Tuning an antibody against bacterial Hsp90

The target is a bacterial sequence annotated as the heat-shock protein Hsp90, possibly a single domain of it. The site is mostly helical and mixes acidic side chains with a few basic ones and patches of nonpolar surface.

Target sequence: MKEITQIVQEMISAHSCYQGLKDAGQAYLDSIGTDMEKQAAKKLIEVTEDSVQSIDEVLEFFQSERGKQVFGEETAANLTKQAKEVKAKDGKYCFCPACTAGVELLKRKAEIL

Starting antibody Fv: VH: EVQLVQSGAEVKKPGSSVKVSCKASGGTFSYYKYSWVRQAPGQGLEWMGVIIPYRGTTNYAQKFQGRVTITADESTSTAYMELSSLRSEDTAVYYCAREKHSLPGISFDYWGQGTLVTVSS VL: NFMLTQPHSVSESPGKTVTISCTRSSGSILSSSVQWYQQRPGSAPTTVIYEDSQRFSGVPDRFSGSIDSSSNSASLTISGLKTEDEADYYCQSYDDSLGTWVFGGGTKLTVL

The two are predicted to dock like this:
């Protein structure tokens, strides 16, 4: 089982990670062992909850004209296939590295709150 | 749930300044951006500028450069917009809005209730 | 710099479908996502559609957004029109080059 700090580092290192979430995660990591740790953790969890996307949202995006422009048609088609596979296995959330780590953090949020 | 609560209506004379506040509650203020948008009577929405409190940076629409100052106070979860050298055409409702980043775009998720500023002699 | 052009007004009967257009004047509509806001008289705007087609929380599925790159435009479609849908609607997009937001001129929807 990964350490919470490793999960946070993976989330904020992802290319797709929102800059505000990167900053929240880094602030949490910097706060460990200080009296600010719990406050930083609470803020991180709230921003993470706002940032993780549903599988339905990203599936719709990958199929859109904008998604094809951002990723290219071949990549968008591959991402669409992957999103459909996640849905077929009853997955609820985006599978990108940032969202994967974010979902894992949210499952374990009680450990840092 | 997140709420943005703005300060009350103001009546100002031409040439003076106004400072409108926008307090966030029901969620974290940190790590979000806050924009200001105005709406003159019977007119559309006009974006004025944004503050990124966690970076300490602002960006303003060119129309308001030199007259608008947007600030934030993290300790009170409040964003401020100050508009100087007021003219009658600055009469408007002023809104704050929180920006949310999602893949791959940015949008406003929550709006304040608006603050009417009336500029008259 | 670009402008977003909307019709001044549209009207339609309850139960019908209305579409509000939003045309970008320069650069591609695909350069940045398009949002839609609803503003009822005397109220602040509320978010209806973000990222072109995603409904904001609590927005009924009869509201939909779309992009037509060939006409360089976005559209908000409201099916099963209800009297409470009577409002002003604004499209919005981001100007990456300036770091600024651009709003359309707004469309008054009347439900007769």
């Amino acid at each position: 089982m990964k350490e919470i700090t490793q999960i946070v580092q993976e989330m904020i290192s992802a290319h797709s990670c929102y800059q505000g979430l990167k900053d929240a995660g880094q602030a949490y990591l910097d706060s460990i062992g200080t009296d600010m740790e719990k406050q930083a953790a609470k803020k991180l969890i709230e921003v993470t909850e706002d940032s993780v996307q549903s599988i339905d949202e990203v599936l719709e995006f990958f199929q859109s004209e904008r998604g094809k422009q951002v990723f290219g048609e071949e990549t968008a088609a591959n991402l669409t296939k992957q999103a459909k596979e996640v849905k077929a296995k009853d997955g609820k959330y985006c599978f990108c590295p940032a969202c994967t780590a974010g979902v894992e953090l949210l499952k374990r949020k009680a450990e840092i709150l | 749930e997140v709420q943005l609560v703005q300060s009350g209506a103001e009546v100002k004379k031409p040439g003076s300044s106004v400072k409108v506040s926008c307090k966030a509650s029901g969620g974290t203020f940190s790590y979000y951006k806050y924009s200001w948008v105005r709406q003159a009577p019977g007119q559309g929405l006009e974006w004025m500028g944004v503050i990124i409190p966690y970076r300490g940076t602002t960006n303003y629409a060119q129309k308001f450069q030199g007259r608008v100052t947007i600030t934030a106070d993290e300790s009170t979860s409040t964003a401020y917009m100050e508009l100087s050298s007021l003219r009658s055409e600055d009469t408007a409702v002023y809104y704050c809005a929180r920006e949310k980043h999602s893949l791959p775009g940015i949008s406003f998720d929550y709006w304040g209730q608006g603050t009417l500023v009336t500029v008259s002699s | 710099n670009f402008m977003l052009t909307q019709p001044h007004s549209v009207s339609e009967s309850p139960g019908k479908t209305v579409t509000i257009s939003c045309t970008r004047s320069s650069g591609s509509i695909l350069s940045s996502s398009v949002q839609w806001y609803q503003q009822r008289p005397g109220s602040a705007p509320t978010t209806v559609i973000y990222e072109d087609s995603q409904r904001f929380s609590g927005v009924p599925d009869r509201f939909s957004g779309s992009i037509d790159s060939s006409s360089n435009s976005a559209s908000l479609t409201i099916s099963g029109l209800k009297t409470e849908d009577e409002a002003d609607y604004y499209c919005q997009s981001y100007d990456d080059s300036l770091g600024t937001w651009v709003f359309g001129g707004g469309t008054k929807l009347t439900v007769l």

Binder residues are marked heavy or light, and numbering runs sequentially along each chain. All structures and effects here are computed from models of the interface, not measured. Each candidate modifies the incumbent, the best design so far, and its changes are kept only where stated.

What does heavy R55T/light L30V do? It is predicted to weaken binding greatly. In the incumbent, heavy Arg55 in CDR-H2 lies against target Gln19 and forms a salt bridge with Asp23, while light Leu30 in CDR-L1 rests on target Glu65, Arg66 and Gln69. The shorter replacements may not reach these partners, but the candidate cannot be placed reliably, and neither change can be blamed alone.

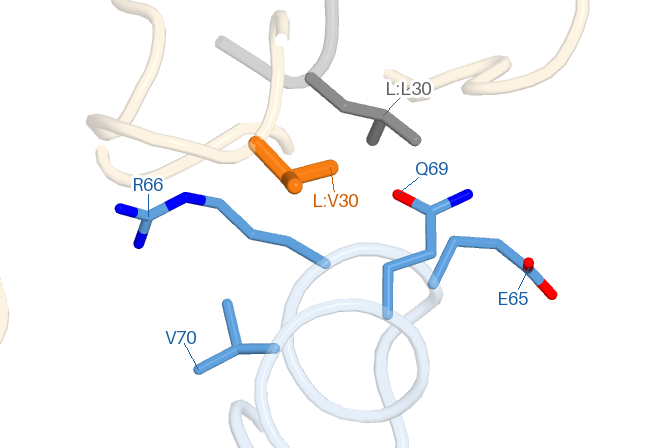
Light L30V near target Glu65, Arg66 and Gln69, with the old side chain gray, the new one orange and target residues blue. Each close-up shows one of several predicted models, with close polar atoms joined by dashes; the text follows the consensus of the predictions, so the two can differ.

How does heavy R55Y/light S53G fare? The calculation strongly disfavors it and finds no dependable pose. Tyrosine lacks the charge to pair with target Asp23, and glycine removes the CDR-L2 hydroxyl that can hydrogen-bond to target Glu60. Either loss could matter.

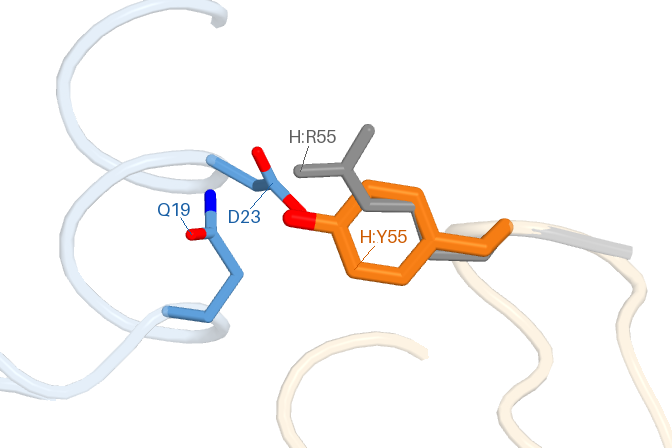
Heavy R55Y, overlaid on the earlier pose, with target Gln19 and Asp23.

What about light L30R? The predicted effect is strongly negative. Leucine's fit against target Glu65, Arg66 and Gln69 gives way to an uncertain binding mode. A positive charge beside target Arg66 may be unwelcome.

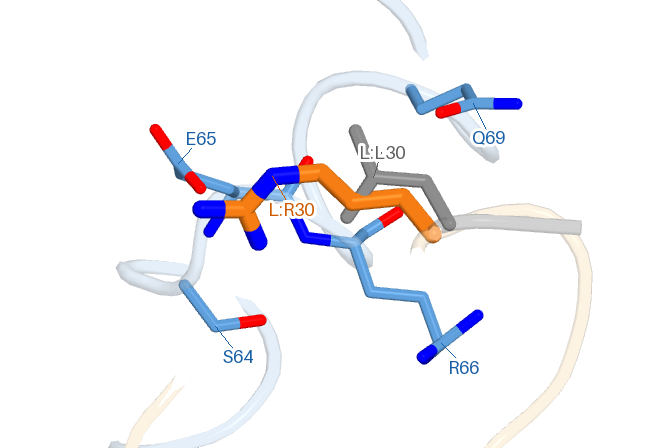
Light L30R, overlaid on the earlier pose, with target Glu65, Arg66 and Gln69.

What follows from heavy Y32R in CDR-H1? It is computed to be unfavorable. The tyrosine covers target Val47 and Asp50 and hydrogen-bonds to the latter. Arginine makes a salt bridge with that aspartate but leaves the valine, and backbone hydrogen bonds from heavy Tyr31 and Leu103 to target Tyr18 and Gln53 disappear. A charge pair apparently cannot replace the ring's fit.

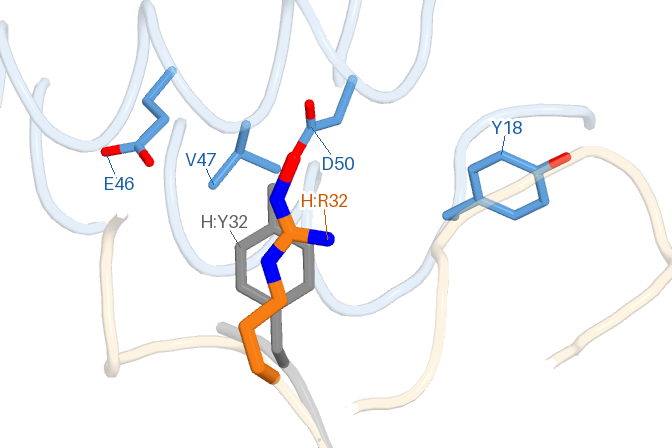
Heavy Y32R with target Tyr18, Val47 and Asp50.

And heavy Y32N? This is predicted to weaken binding. Asparagine gives up target Val47 and Asp50 and only grazes Tyr18. Some packing appears elsewhere, but light Gln54 loses its hydrogen bond to target Glu60. Both replacements suggest that this position benefits from tyrosine's combination of ring and hydroxyl.

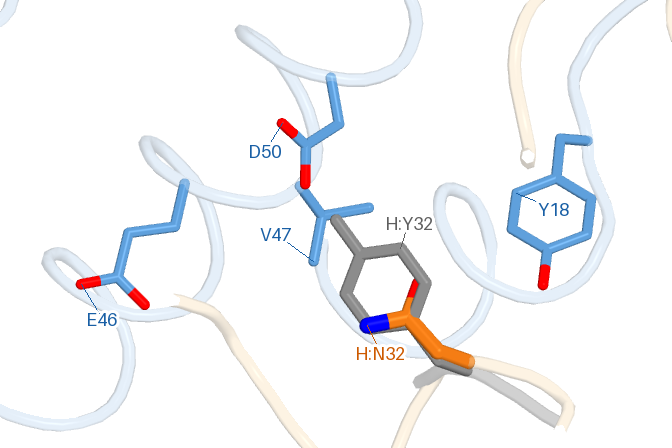
Heavy Y32N with target Tyr18, Val47 and Asp50.

What happens with heavy S30R in CDR-H1? It is computed to be highly unfavorable. Serine touches and hydrogen-bonds to target Lys43, whereas arginine finds no lasting partner, and heavy Tyr31 slips off target Gly20. Bulk and like charge near the lysine are plausible causes.

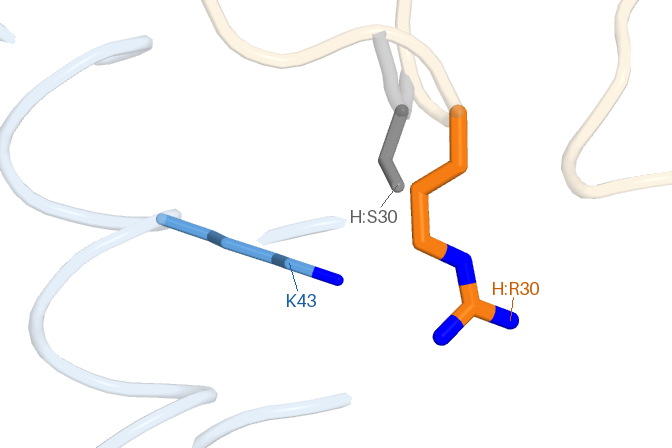
Heavy S30R with target Lys43.

How does heavy K33V in CDR-H1 compare? Predicted binding is much weaker, with no trustworthy pose. The lysine only brushes target Tyr18, so direct contacts do not explain the result. It may support the shape of the loops.

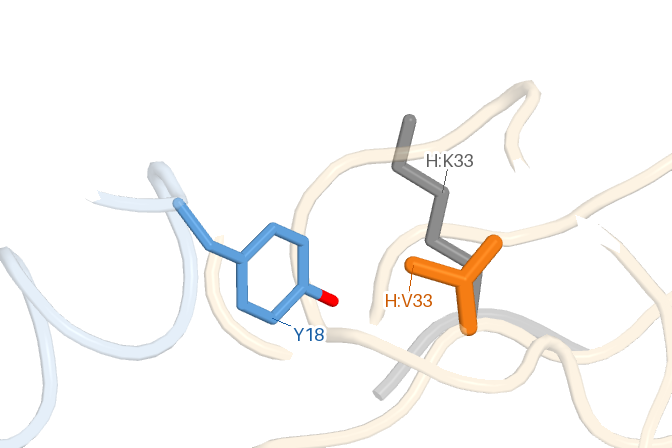
Heavy K33V, overlaid on the earlier pose, with target Tyr18.

What does heavy P104M in CDR-H3 do? It is predicted to strengthen binding, and this candidate becomes the incumbent. Proline contacts target Phe61; methionine keeps that contact and also reaches Glu57. Its longer, flexible side chain probably covers the helix surface more fully.

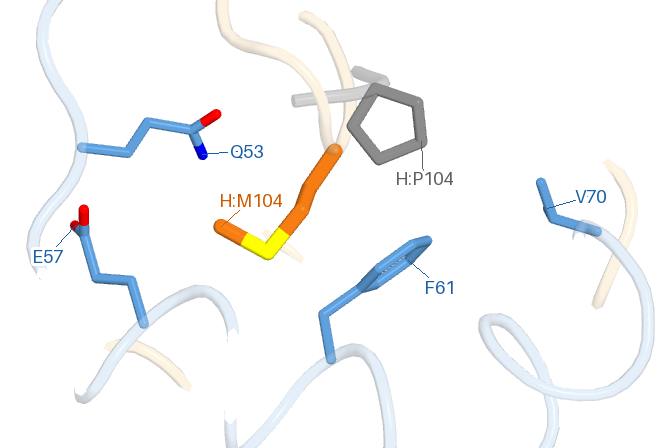
Heavy P104M with target Glu57 and Phe61.

What about light S28N in CDR-L1? The predicted effect is essentially neutral, so the incumbent stays. Both side chains merely skim target Gln69, consistent with a peripheral position.

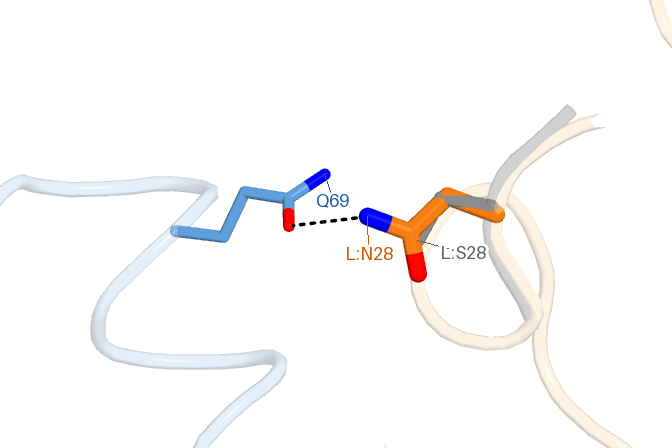
Light S28N with target Gln69.

How does heavy G27N in CDR-H1 fare? The calculation favors it, and it joins heavy P104M in the incumbent. Glycine hardly meets target Glu46, while asparagine settles against Lys43. Heavy Thr28 gains contact with target Val47, and heavy Lys100 hydrogen-bonds to the backbone of target Asp50. In exchange, heavy Thr28 loses its backbone hydrogen bond to target Glu46, and heavy Ser30 leaves target Lys43. The benefit may lie in this wider rearrangement, which also suggests that heavy S30R suffers from more than a lost hydrogen bond.

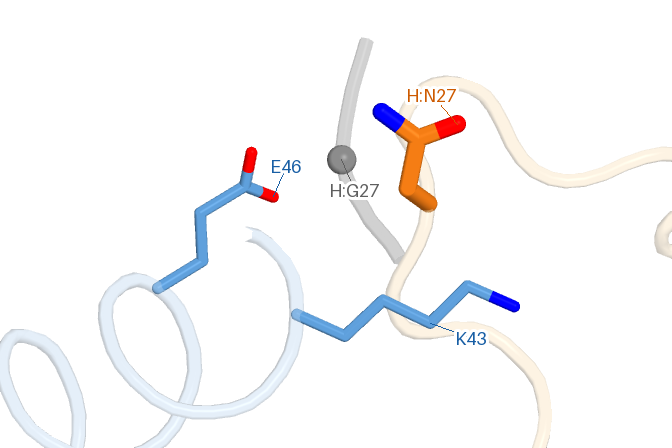
Heavy G27N, with the old binder overlaid on the new pose, near target Lys43 and Glu46.

What does light L30R do in this background? It is computed to be unfavorable. Arginine makes backbone hydrogen bonds with target Arg66 and Gln69, but of leucine's packing partners it retains only Gln69. Despite some new packing nearby, light Ser53 and Gln54 lose their hydrogen bonds to target Glu60, as does light Ser69 to target Glu65. Leucine seems to seat the light chain better.

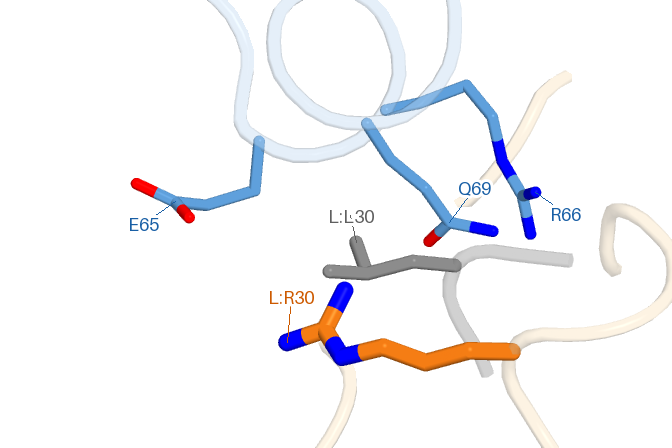
Light L30R with target Glu65, Arg66 and Gln69.

What follows from heavy Y31F/L103F? The predicted effect is positive, and both changes enter the incumbent. In CDR-H1, heavy Phe31 keeps tyrosine's contacts with target Gly20, Asp23, Ala24, Lys43 and Val47, adding Ala27 and a backbone hydrogen bond to Tyr18. In CDR-H3, heavy Leu103 touches target Phe62 and hydrogen-bonds through its backbone to Gln53. Phenylalanine trades that bond for packing across target Ser16, Gln53, Val58, Phe61, Phe62 and Phe71. A ring plausibly suits this aromatic pocket, though the credit cannot be divided between the changes.

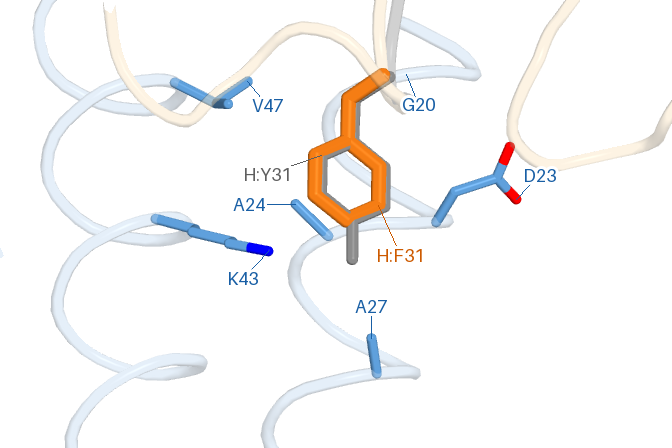
Heavy Y31F with target Gly20, Asp23, Ala24, Ala27, Lys43 and Val47.

What happens with heavy N27P/K100N? It is predicted to weaken binding sharply, leaving no reliable pose. Heavy Asn27 rests on target Lys43, and heavy Lys100 in CDR-H3 holds target Asp50 through packing, a salt bridge and a hydrogen bond to its backbone. Proline may distort CDR-H1, and asparagine lacks lysine's reach and charge, but their effects are not separated.

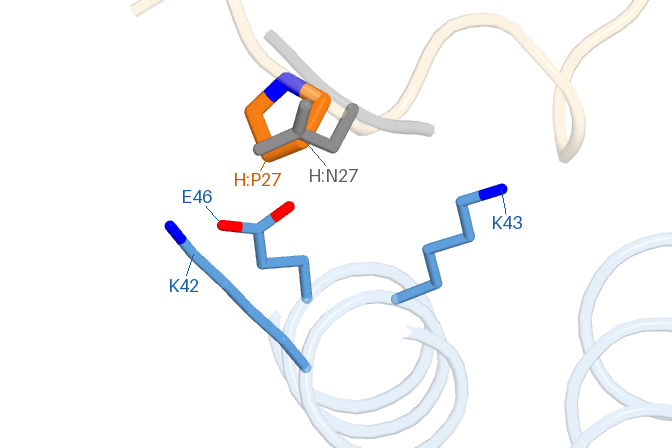
Heavy N27P with target Lys42, Lys43 and Glu46.

How does heavy F31Y/light Q54K compare? The calculation disfavors it. Tyrosine loses target Ala27 but keeps the backbone bond to Tyr18, so that bond does not require phenylalanine. In CDR-L2, light Gln54 lies against target Glu57 and hydrogen-bonds to Glu60, whereas lysine scarcely reaches Glu57 despite its complementary charge. Heavy Asn27 gains contacts, but heavy Lys100 loses its salt bridge with target Asp50. Either change could be responsible.

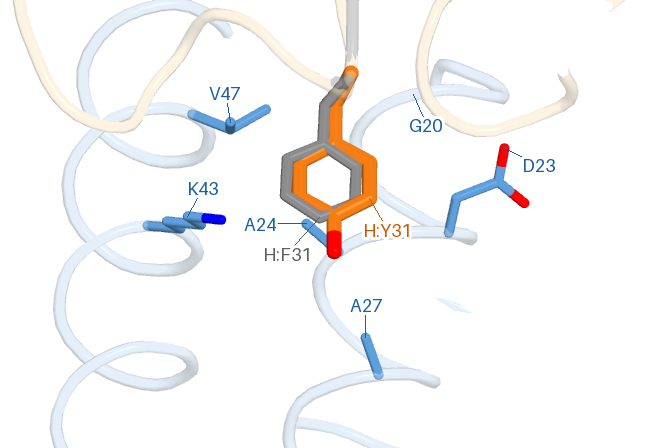
Heavy F31Y with target Gly20, Asp23, Ala24, Ala27, Lys43 and Val47.

How does heavy T28H/F31R fare? It is computed to be highly unfavorable, with no dependable pose. In the incumbent's CDR-H1, heavy Thr28 lies on target Glu46 and Val47, and heavy Phe31 covers a largely nonpolar patch. Crowding by histidine or burial of arginine's charge could each contribute.

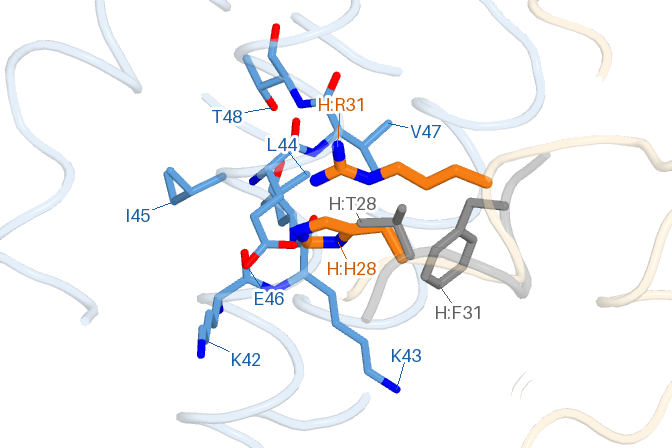
Heavy T28H/F31R, overlaid on the earlier pose, with target Lys43, Glu46 and Val47.

What about heavy K100M? The predicted effect is large and negative. Methionine keeps none of lysine's hold on target Asp50, and the pose shifts. Heavy Phe103 exchanges target Phe61 and Phe71 for Ser51 and Cys99, while heavy Met104 leaves target Glu57. Since methionine is similar in size to lysine, the charged tip is probably what matters.

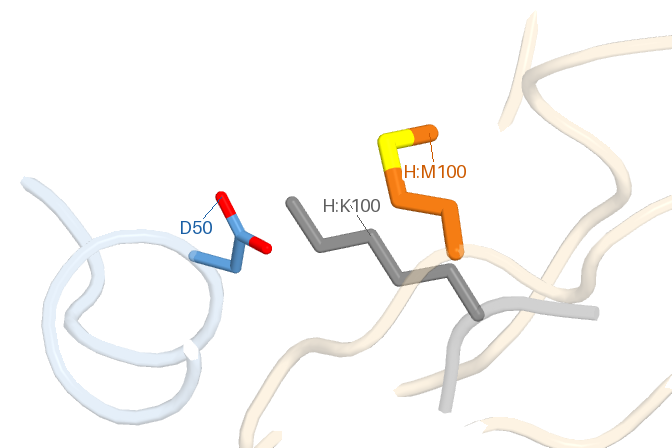
Heavy K100M with target Asp50.

What does heavy H101K in CDR-H3 do? The calculation strongly disfavors it. Both side chains contact target Tyr18, and the only loss is between heavy Phe31 and target Ala27. The contacts do not explain so large an effect.

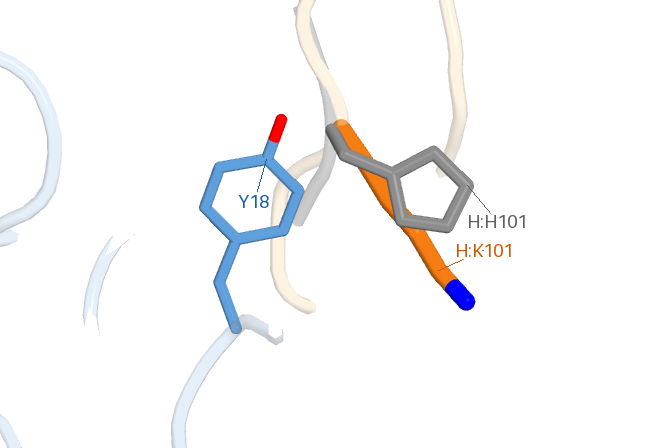
Heavy H101K with target Tyr18.

The best design carries heavy G27N/Y31F/L103F/P104M. It has a confidently modelled interface and is predicted to bind far better than the start.

Final sequence: VH: EVQLVQSGAEVKKPGSSVKVSCKASGNTFSFYKYSWVRQAPGQGLEWMGVIIPYRGTTNYAQKFQGRVTITADESTSTAYMELSSLRSEDTAVYYCAREKHSFMGISFDYWGQGTLVTVSS VL: NFMLTQPHSVSESPGKTVTISCTRSSGSILSSSVQWYQQRPGSAPTTVIYEDSQRFSGVPDRFSGSIDSSSNSASLTISGLKTEDEADYYCQSYDDSLGTWVFGGGTKLTVL

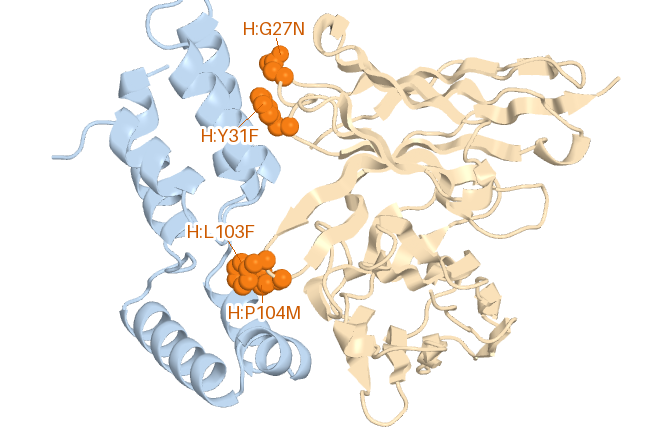
The final complex, with the target pale blue, the binder pale orange and changed side chains as orange spheres.

The predictions favor aromatic and nonpolar packing surrounded by well-placed polar partners. Heavy Phe31 covers the patch around target Ala24 and Val47, while heavy Phe103 and Met104 cover the region around target Phe61. Target Asp50 is met by heavy Tyr32 and the positive heavy Arg98 and Lys100, target Asp23 by heavy Arg55, and target Lys43 by heavy Asn27. On the light chain, the models favor keeping Leu30, Asp52 opposite target Arg66, and neutral hydrogen-bonding groups facing target Glu57, Glu60 and Glu65. They disfavor replacing heavy Lys33, Lys100 or His101, and adding arginine at heavy 30, heavy 32 or light 30, however acidic the site looks overall.